# Mutating a nanobody against a Hyphomicrobiales integrase

The chosen site on this integrase, from a Hyphomicrobiales bacterium, posed a mixed chemical problem. Its largely helical surface placed acidic and basic side chains beside aromatic and aliphatic ones, with small residues that left the backbone accessible. A binder had to cover the nonpolar parts without burying unpaired charges.

Target sequence: MTKGEAEKAIRQLCHQWRRAEGYSHTPVTDLNFSAFYDWLARNHGAKLEFKTTSDVRYNVQTWFDREFRRP

Starting nanobody: QVQLQESGGGLVQPGGSLRLSCAASGSVSINGNAGWYRQAPGKQREPVAISLRFGSTDYAEPVKGRFTISRDNAQNKVYLQMNSLKPEDTAVYYCWLWLRAAEEVSWGQGTQVTVSS

Predicted structure:
Amino acid sequence: MTKGEAEKAIRQLCHQWRRAEGYSHTPVTDLNFSAFYDWLARNHGAKLEFKTTSDVRYNVQTWFDREFRRP
Amino acid sequence: QVQLQESGGGLVQPGGSLRLSCAASGSVSINGNAGWYRQAPGKQREPVAISLRFGSTDYAEPVKGRFTISRDNAQNKVYLQMNSLKPEDTAVYYCWLWLRAAEEVSWGQGTQVTVSS
């Protein structure tokens, strides 16, 4: 899948993860990226199979922080 | 059904090292996302390390700098090199593999690691 397709899917999956793992009432500053990344790798691994010139983890971290409006 | 088998566990003194390996049965290639979890007595399983298909890795904070996940395509195995072991690393260690064709995860049976004086 393209990087753009992956971004769209992963940003939506941030919210699915938050609900599925019981973090709906957790402040966004307390959401754990490594927990999300692990959940993606185990449950939605196809979304991590995109071409990038940078690190996949770095891109996913950026999208996660942006989706939750984190600094 | 894919079966994963861990090996390399055992008893080791604090400060020691172990290398865990994970092999898949049958014709299944370990070419998807893979990782390691551990479960100490009375606790829930917790993540230790992940390796994505194209080389991205991540580690739990308690093991960063001490543990390294790696792959050997020639042997079709995933490894966890554990250095500077501490008593709190004592647990059953499980590998997992995300099966790309099935879009589901498979878990190993676990190998015991005991770090004790």

The structures and outcomes described here came from a model and, though plausible, were never verified by experiment. Residues are numbered sequentially along each chain, not by an antibody scheme. All mutations were in the nanobody, and each mutant was made from and compared with the working design, the best one at that point.

1. D58Y+W96E+R100L was predicted to be severely damaging. The model could not place this mutant reliably, so only the former contacts offered clues. Asp58 in CDR2 had formed a salt bridge with target Arg57 and a hydrogen bond with target Ser34. In CDR3, Trp96 had covered target Ala41 and Arg42, and Arg100 had paired with target Glu49. Removing the charge pairs and replacing a large ring with a carboxylate could each have been costly.

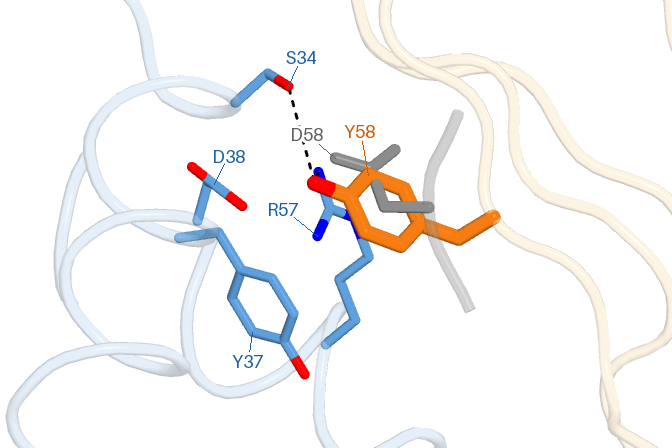
D58Y beside target Ser34, Tyr37, Asp38 and Arg57, with the old side chain gray, the new one orange and the target's residues blue. Throughout, dashed lines are the polar contacts of just the one model drawn; the text follows the consensus of the predictions, so the two can differ.

2. I50T+L52M+T57V came out far behind in the prediction, with no dependable binding mode. In CDR2, Ile50 had rested against target Tyr37 and Asp38, and Leu52 against target Tyr37 and Leu48, while Thr57 only grazed the target. A smaller, polar threonine and a more flexible methionine may have loosened this nonpolar contact, though their effects were not separated.

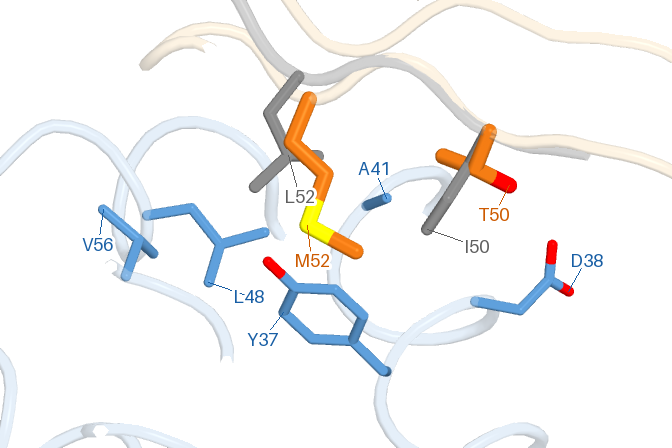
L52M and I50T, overlaid on the earlier pose, near target Tyr37, Asp38, Ala41, Leu48 and Val56.

3. L52Y+T57Y+D58Y was predicted to impair binding heavily, and its position on the target was uncertain. Tyrosines now replaced both the leucine beside target Leu48 and the aspartate paired with target Arg57. Crowding in CDR2 and the loss of that charge were both plausible causes.

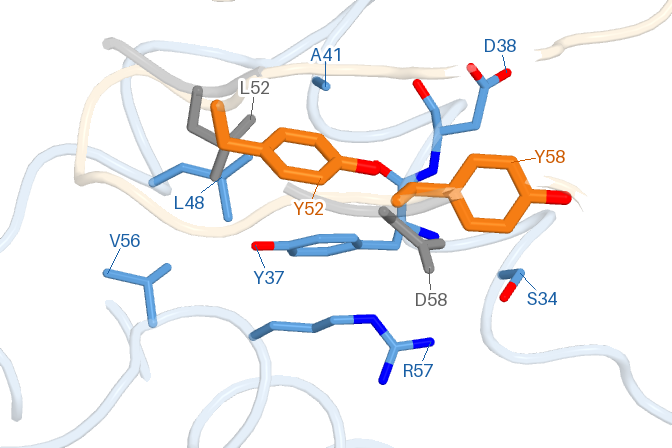
L52Y and D58Y, overlaid on the earlier pose, with target residues including Tyr37, Leu48 and Arg57.

4. N33Y+L52Y+R100K underperformed badly in silico and gave no trustworthy complex. Asn33 in CDR1 had hydrogen-bonded to the backbone of target Ala41, which a much longer tyrosine would struggle to reproduce. Lysine kept the charge that had faced target Glu49 from position 100, so the bulky rings at 33 and 52 seemed likelier culprits.

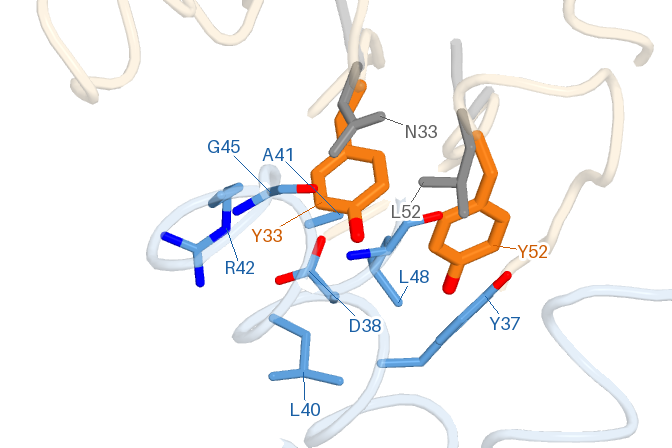
L52Y and N33Y, overlaid on the earlier pose, with target residues including Tyr37, Ala41 and Leu48.

5. V105T was predicted to be tolerated, with no clear change. Val105 in CDR3 had just brushed target Arg42, and threonine, similar in shape but carrying a hydroxyl, hydrogen-bonded to that residue's backbone. Elsewhere the bond from the nanobody's Asp58 to target Ser34 disappeared, perhaps offsetting the gain. The starting sequence remained the working design.

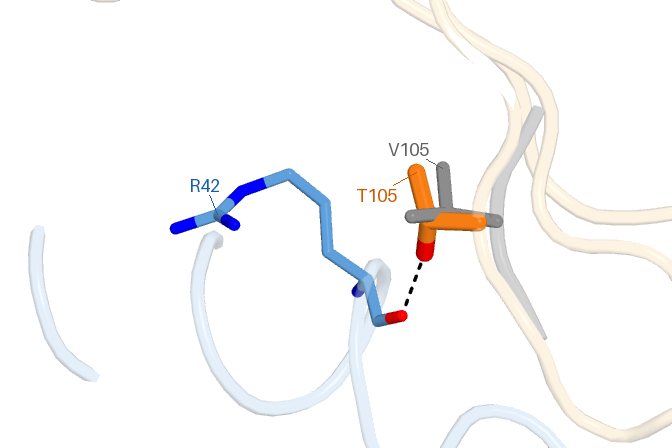
V105T next to target Arg42.

6. I50Y+F54T+D58E fell far behind in the prediction, and no convincing complex emerged. Phe54 in CDR2 had made no persistent contact, so suspicion fell on the other mutations. Tyrosine may have been too large for the place Ile50 occupied against target Tyr37 and Asp38. Glutamate kept the charge of Asp58, but its extra methylene could have misaligned it with target Arg57.

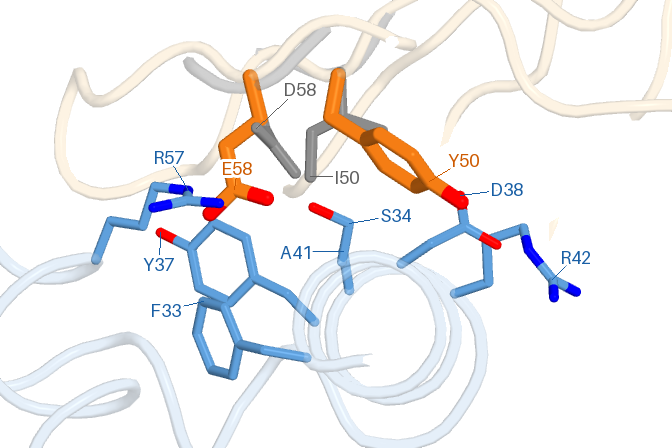
I50Y and D58E, overlaid on the earlier pose, with target residues including Tyr37, Asp38 and Arg57.

7. S56N+D58E+R100P was predicted to be very damaging, leaving the binding geometry unresolved. Ser56 in CDR2 had hydrogen-bonded to target Tyr37, and both it and Asp58 gave way to larger side chains. Proline removed the charge opposite target Glu49 and would also have constrained the CDR3 backbone. Any of these might have been responsible.

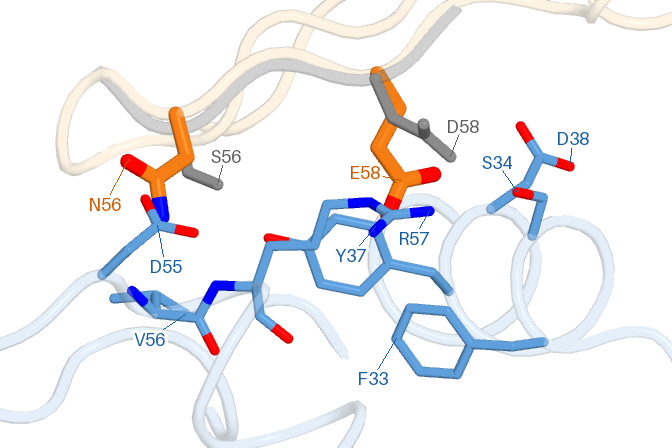
D58E and S56N, overlaid on the earlier pose, with target residues including Ser34, Tyr37, Asp55 and Arg57.

8. A102E+E104R+V105T came out ahead in the prediction and became the working design. Thr105 again bonded to the backbone of target Arg42, while CDR3 positions 102 and 104 had no lasting target contact before or after. The nanobody's Leu52 and Ser56 lost their respective packing and hydrogen bond with target Tyr37, and its Asn33 no longer packed against target Ala41. These contacts did not explain the gain. Since V105T alone had been neutral, the rearranged charges may have helped indirectly, perhaps by shaping the loop.

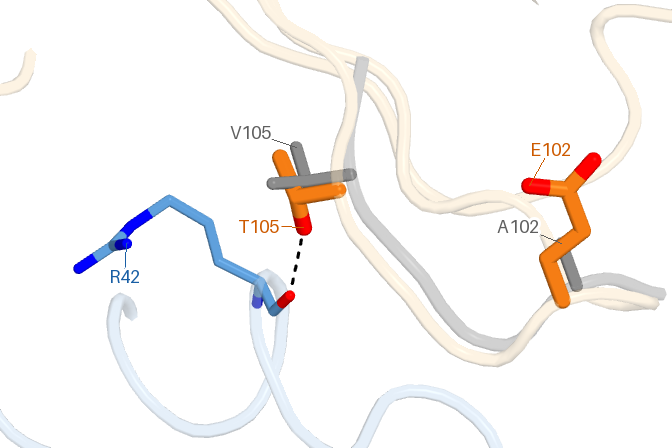
V105T and A102E, with target Arg42.

9. F54L+W98Y+A101G made no appreciable difference in silico and was not kept. In the working design Phe54 now lay against target Glu49, and leucine preserved that contact. Trp98 in CDR3 had covered target Arg42, Gly45 and Ala46, whereas tyrosine lay along Arg42, Asn43, His44 and Gly45, apparently an even trade. Position 101 stayed clear of the target.

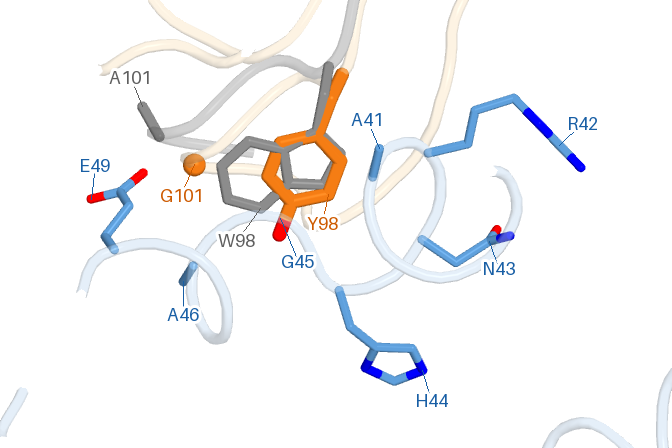
W98Y and A101G, with the target stretch from Ala41 to Ala46 and Glu49.

10. F54L+S56G+W98Y was predicted to impair binding. Leu54 still met target Glu49, but Tyr98 lay only against target Asn43, and glycine gave up the light touch of Ser56 on target Tyr37 and Asp55. F54L and W98Y had been tolerated in the previous mutant, which pointed tentatively to S56G, although A101G was also absent here.

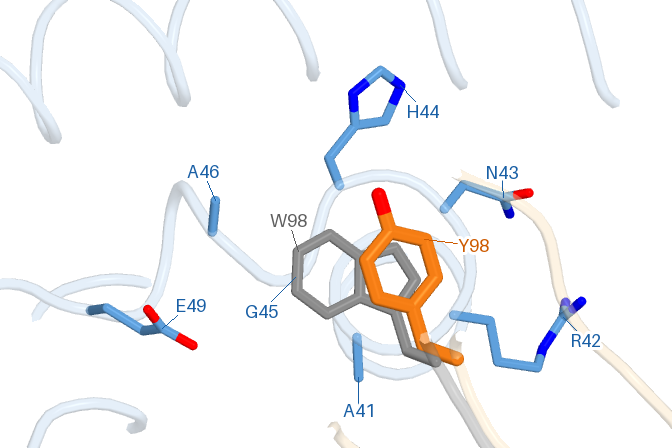
W98Y beside target Ala41 to Ala46 and Glu49.

11. R100H underperformed severely in silico, and the model no longer settled on a complex. This single mutation removed the arginine that formed a salt bridge with target Glu49. Histidine is shorter and mostly uncharged at neutral pH, so it was probably a poor match for this acidic spot.

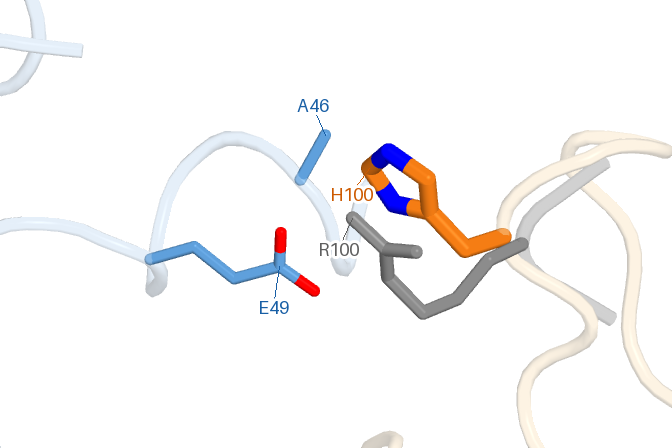
R100H near target Ala46 and Glu49.

12. N33I+W96L+T105W came out far behind in the prediction, without a reliable placement. The side chains that had hydrogen-bonded to the target backbone, Asn33 at Ala41 and Thr105 at Arg42, both became hydrophobic. Leucine also offered less surface than Trp96 to those same target residues. The combined changes probably undermined the hold on this helix.

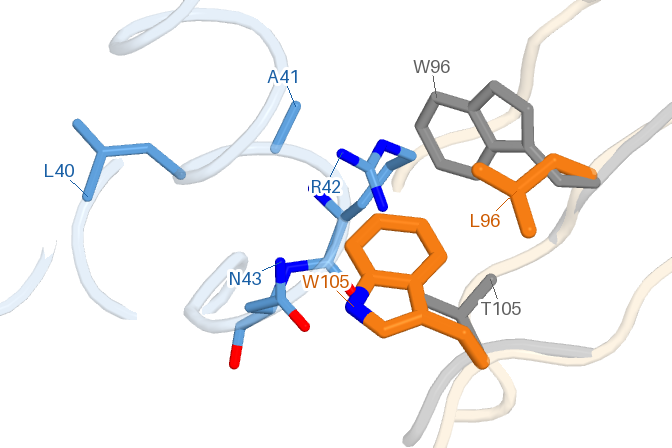
T105W and W96L, overlaid on the earlier pose, near target Leu40, Ala41, Arg42 and Asn43.

13. A34V+S56G+A101D was predicted to be damaging. Nanobody positions 34 and 101 made no sustained contact in either form, and Gly56 again lost touch with target Tyr37 and Asp55. The nanobody's Ile50 and Arg100 actually gained packing, against target Tyr37 and Glu49 respectively, so the contacts explained little. Both mutants carrying S56G had fallen behind, hinting that glycine made CDR2 too flexible.

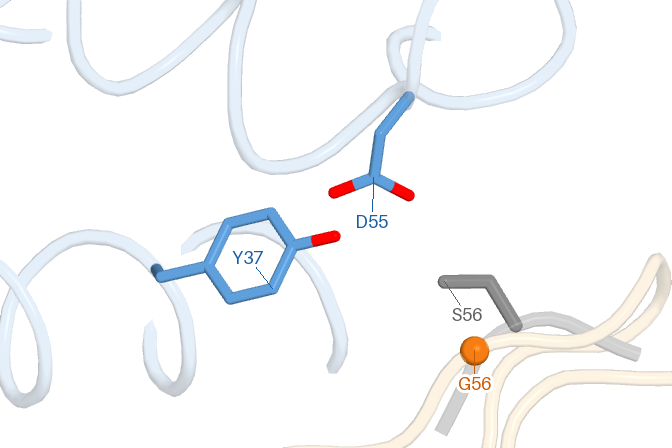
S56G near target Tyr37 and Asp55.

14. L52Y+W96F+R100K was predicted to impair binding drastically, and no credible complex was found. Phenylalanine kept a ring, though a smaller one, where Trp96 had covered target Ala41 and Arg42, and lysine kept a positive charge for target Glu49. The least conservative mutation was the recurring tyrosine in place of Leu52, which had nestled against target Leu48.

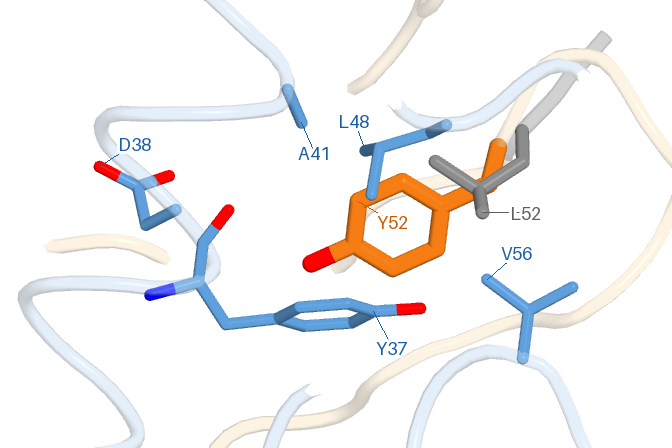
L52Y, overlaid on the earlier pose, among target Tyr37, Asp38, Ala41, Leu48 and Val56.

15. G32R+F54L+W98Y outperformed the working design in silico and replaced it. Tyr98 lay along target Arg42 to Gly45 and now hydrogen-bonded to the Gly45 backbone, while the nanobody's Arg100 gained contact with target Ala46. Leu54 stayed against target Glu49, and Arg32 in CDR1 found no regular partner. Because F54L and W98Y had brought no gain in other combinations, G32R may have helped to position the loops, but it was never tested alone.

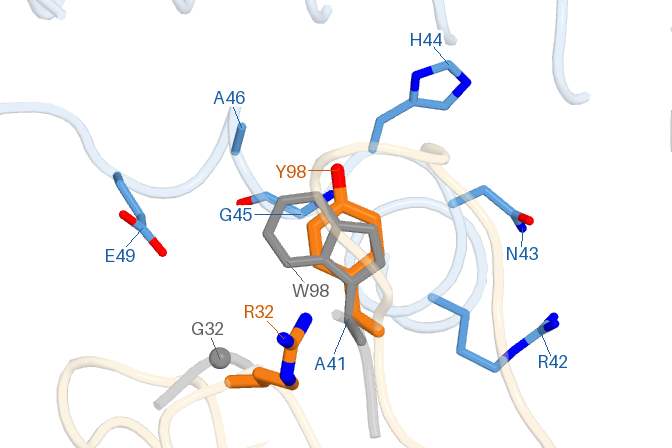
W98Y and G32R, with target Ala41 to Ala46 and Glu49.

16. L52Y was predicted to be highly damaging by itself, and the model could not dock the mutant with any certainty. The space where Leu52 met target Leu48 presumably could not take a longer, rigid ring ending in a hydroxyl. This mutation may therefore have been enough to account for mutants 3, 4 and 14, leaving their other mutations unjudged.

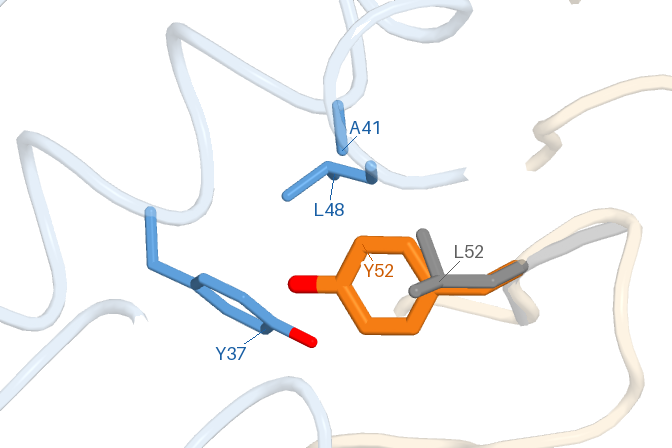
L52Y, overlaid on the earlier pose, beside target Tyr37, Ala41 and Leu48.

17. R53K+L54I+R100K was predicted to be tolerated, with no net advantage, and was not carried forward. In CDR2, Lys53 kept the arginine's salt bridge to target Glu49 but not its packing, while Ile54 touched target Val56 as well as Glu49. Lys100 stayed against target Ala46 but lost its salt bridge. That bridge was thus dispensable here, so the failure of histidine may have reflected the loss of a long, positive side chain more than of one particular bond.

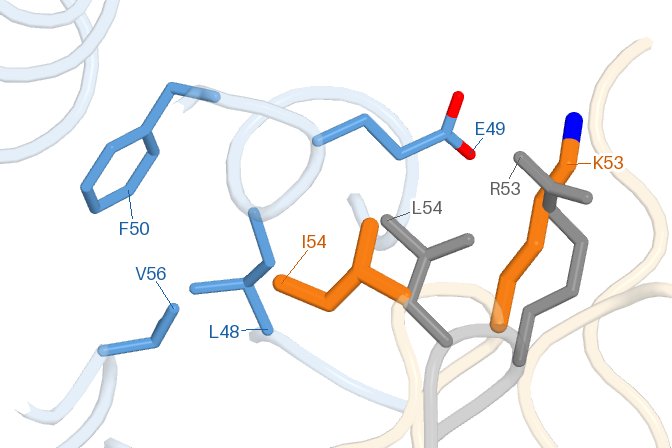
L54I and R53K near target Leu48, Glu49, Phe50 and Val56.

18. A101G was predicted to improve binding and was adopted. Neither residue at 101 engaged the target, but the rest of CDR3 adjusted. Tyr98 gained a hydrogen bond to the backbone of target Ala46, and Thr105 gained bonds to target Arg42 and Asn43, while Arg100 lost its contact with target Ala46. Glycine's backbone freedom probably let the loop seat better. The same mutation had been part of the neutral mutant 9, so its benefit may have depended on the surrounding sequence.

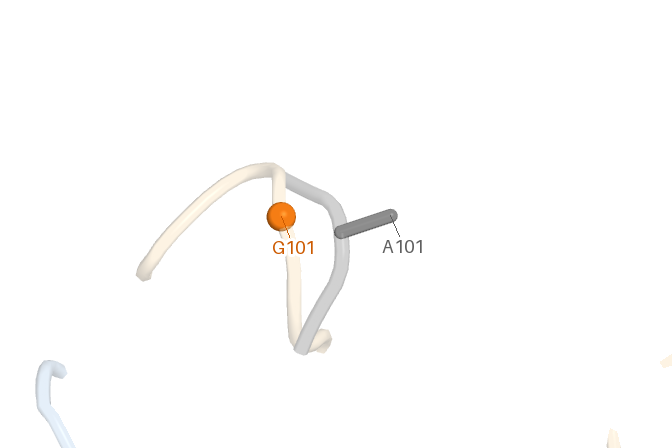
A101G, with no target residue close enough to be drawn.

Mutant 18 was the best design overall and carried G32R+F54L+W98Y+A101G+A102E+E104R+V105T. It came out far ahead of the starting nanobody in the prediction, with a confidently modelled interface.

Final nanobody: QVQLQESGGGLVQPGGSLRLSCAASGSVSINRNAGWYRQAPGKQREPVAISLRLGSTDYAEPVKGRFTISRDNAQNKVYLQMNSLKPEDTAVYYCWLYLRGEERTSWGQGTQVTVSS

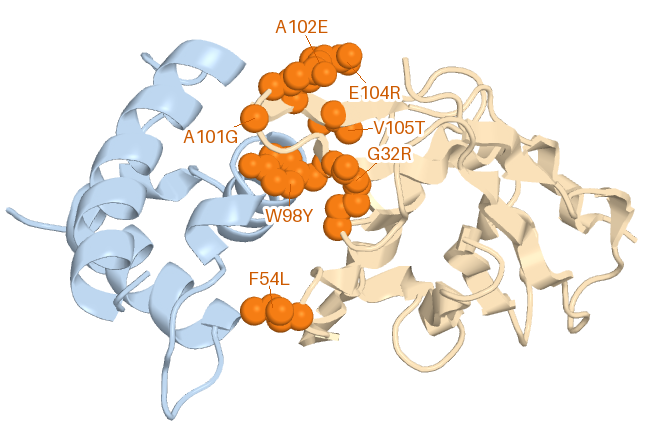
The final complex, with the target pale blue, the nanobody pale orange and the side chains that differ from the start as orange spheres.

The predictions favored a binder that covered the target's helical face and met the charges on either side. Target Tyr37, Asp38, Ala41 and Leu48 were served by the aliphatic Ile50 and Leu52. The nanobody's Trp96, Trp107 and framework Tyr37 lay against target Arg42, and that tyrosine also hydrogen-bonded to target Asp38 and Arg42. Along target Ala41 to Ala46, the model favored side chains able to bond to the backbone, namely Asn33, Tyr98 and Thr105, helped by a glycine at 101. Target Glu49 was best met by arginine or lysine at 53 and 100, with a hydrophobic residue at 54, and target Arg57 by Asp58.

The clearest things to avoid, according to the model, were tyrosine at 52 and histidine at 100, with glycine at 56 a more tentative risk. Every mutant that altered Asn33, Ile50, Asp58 or Trp96 also fared very poorly, but always with other mutations present, so keeping those residues was prudent without being shown to be essential.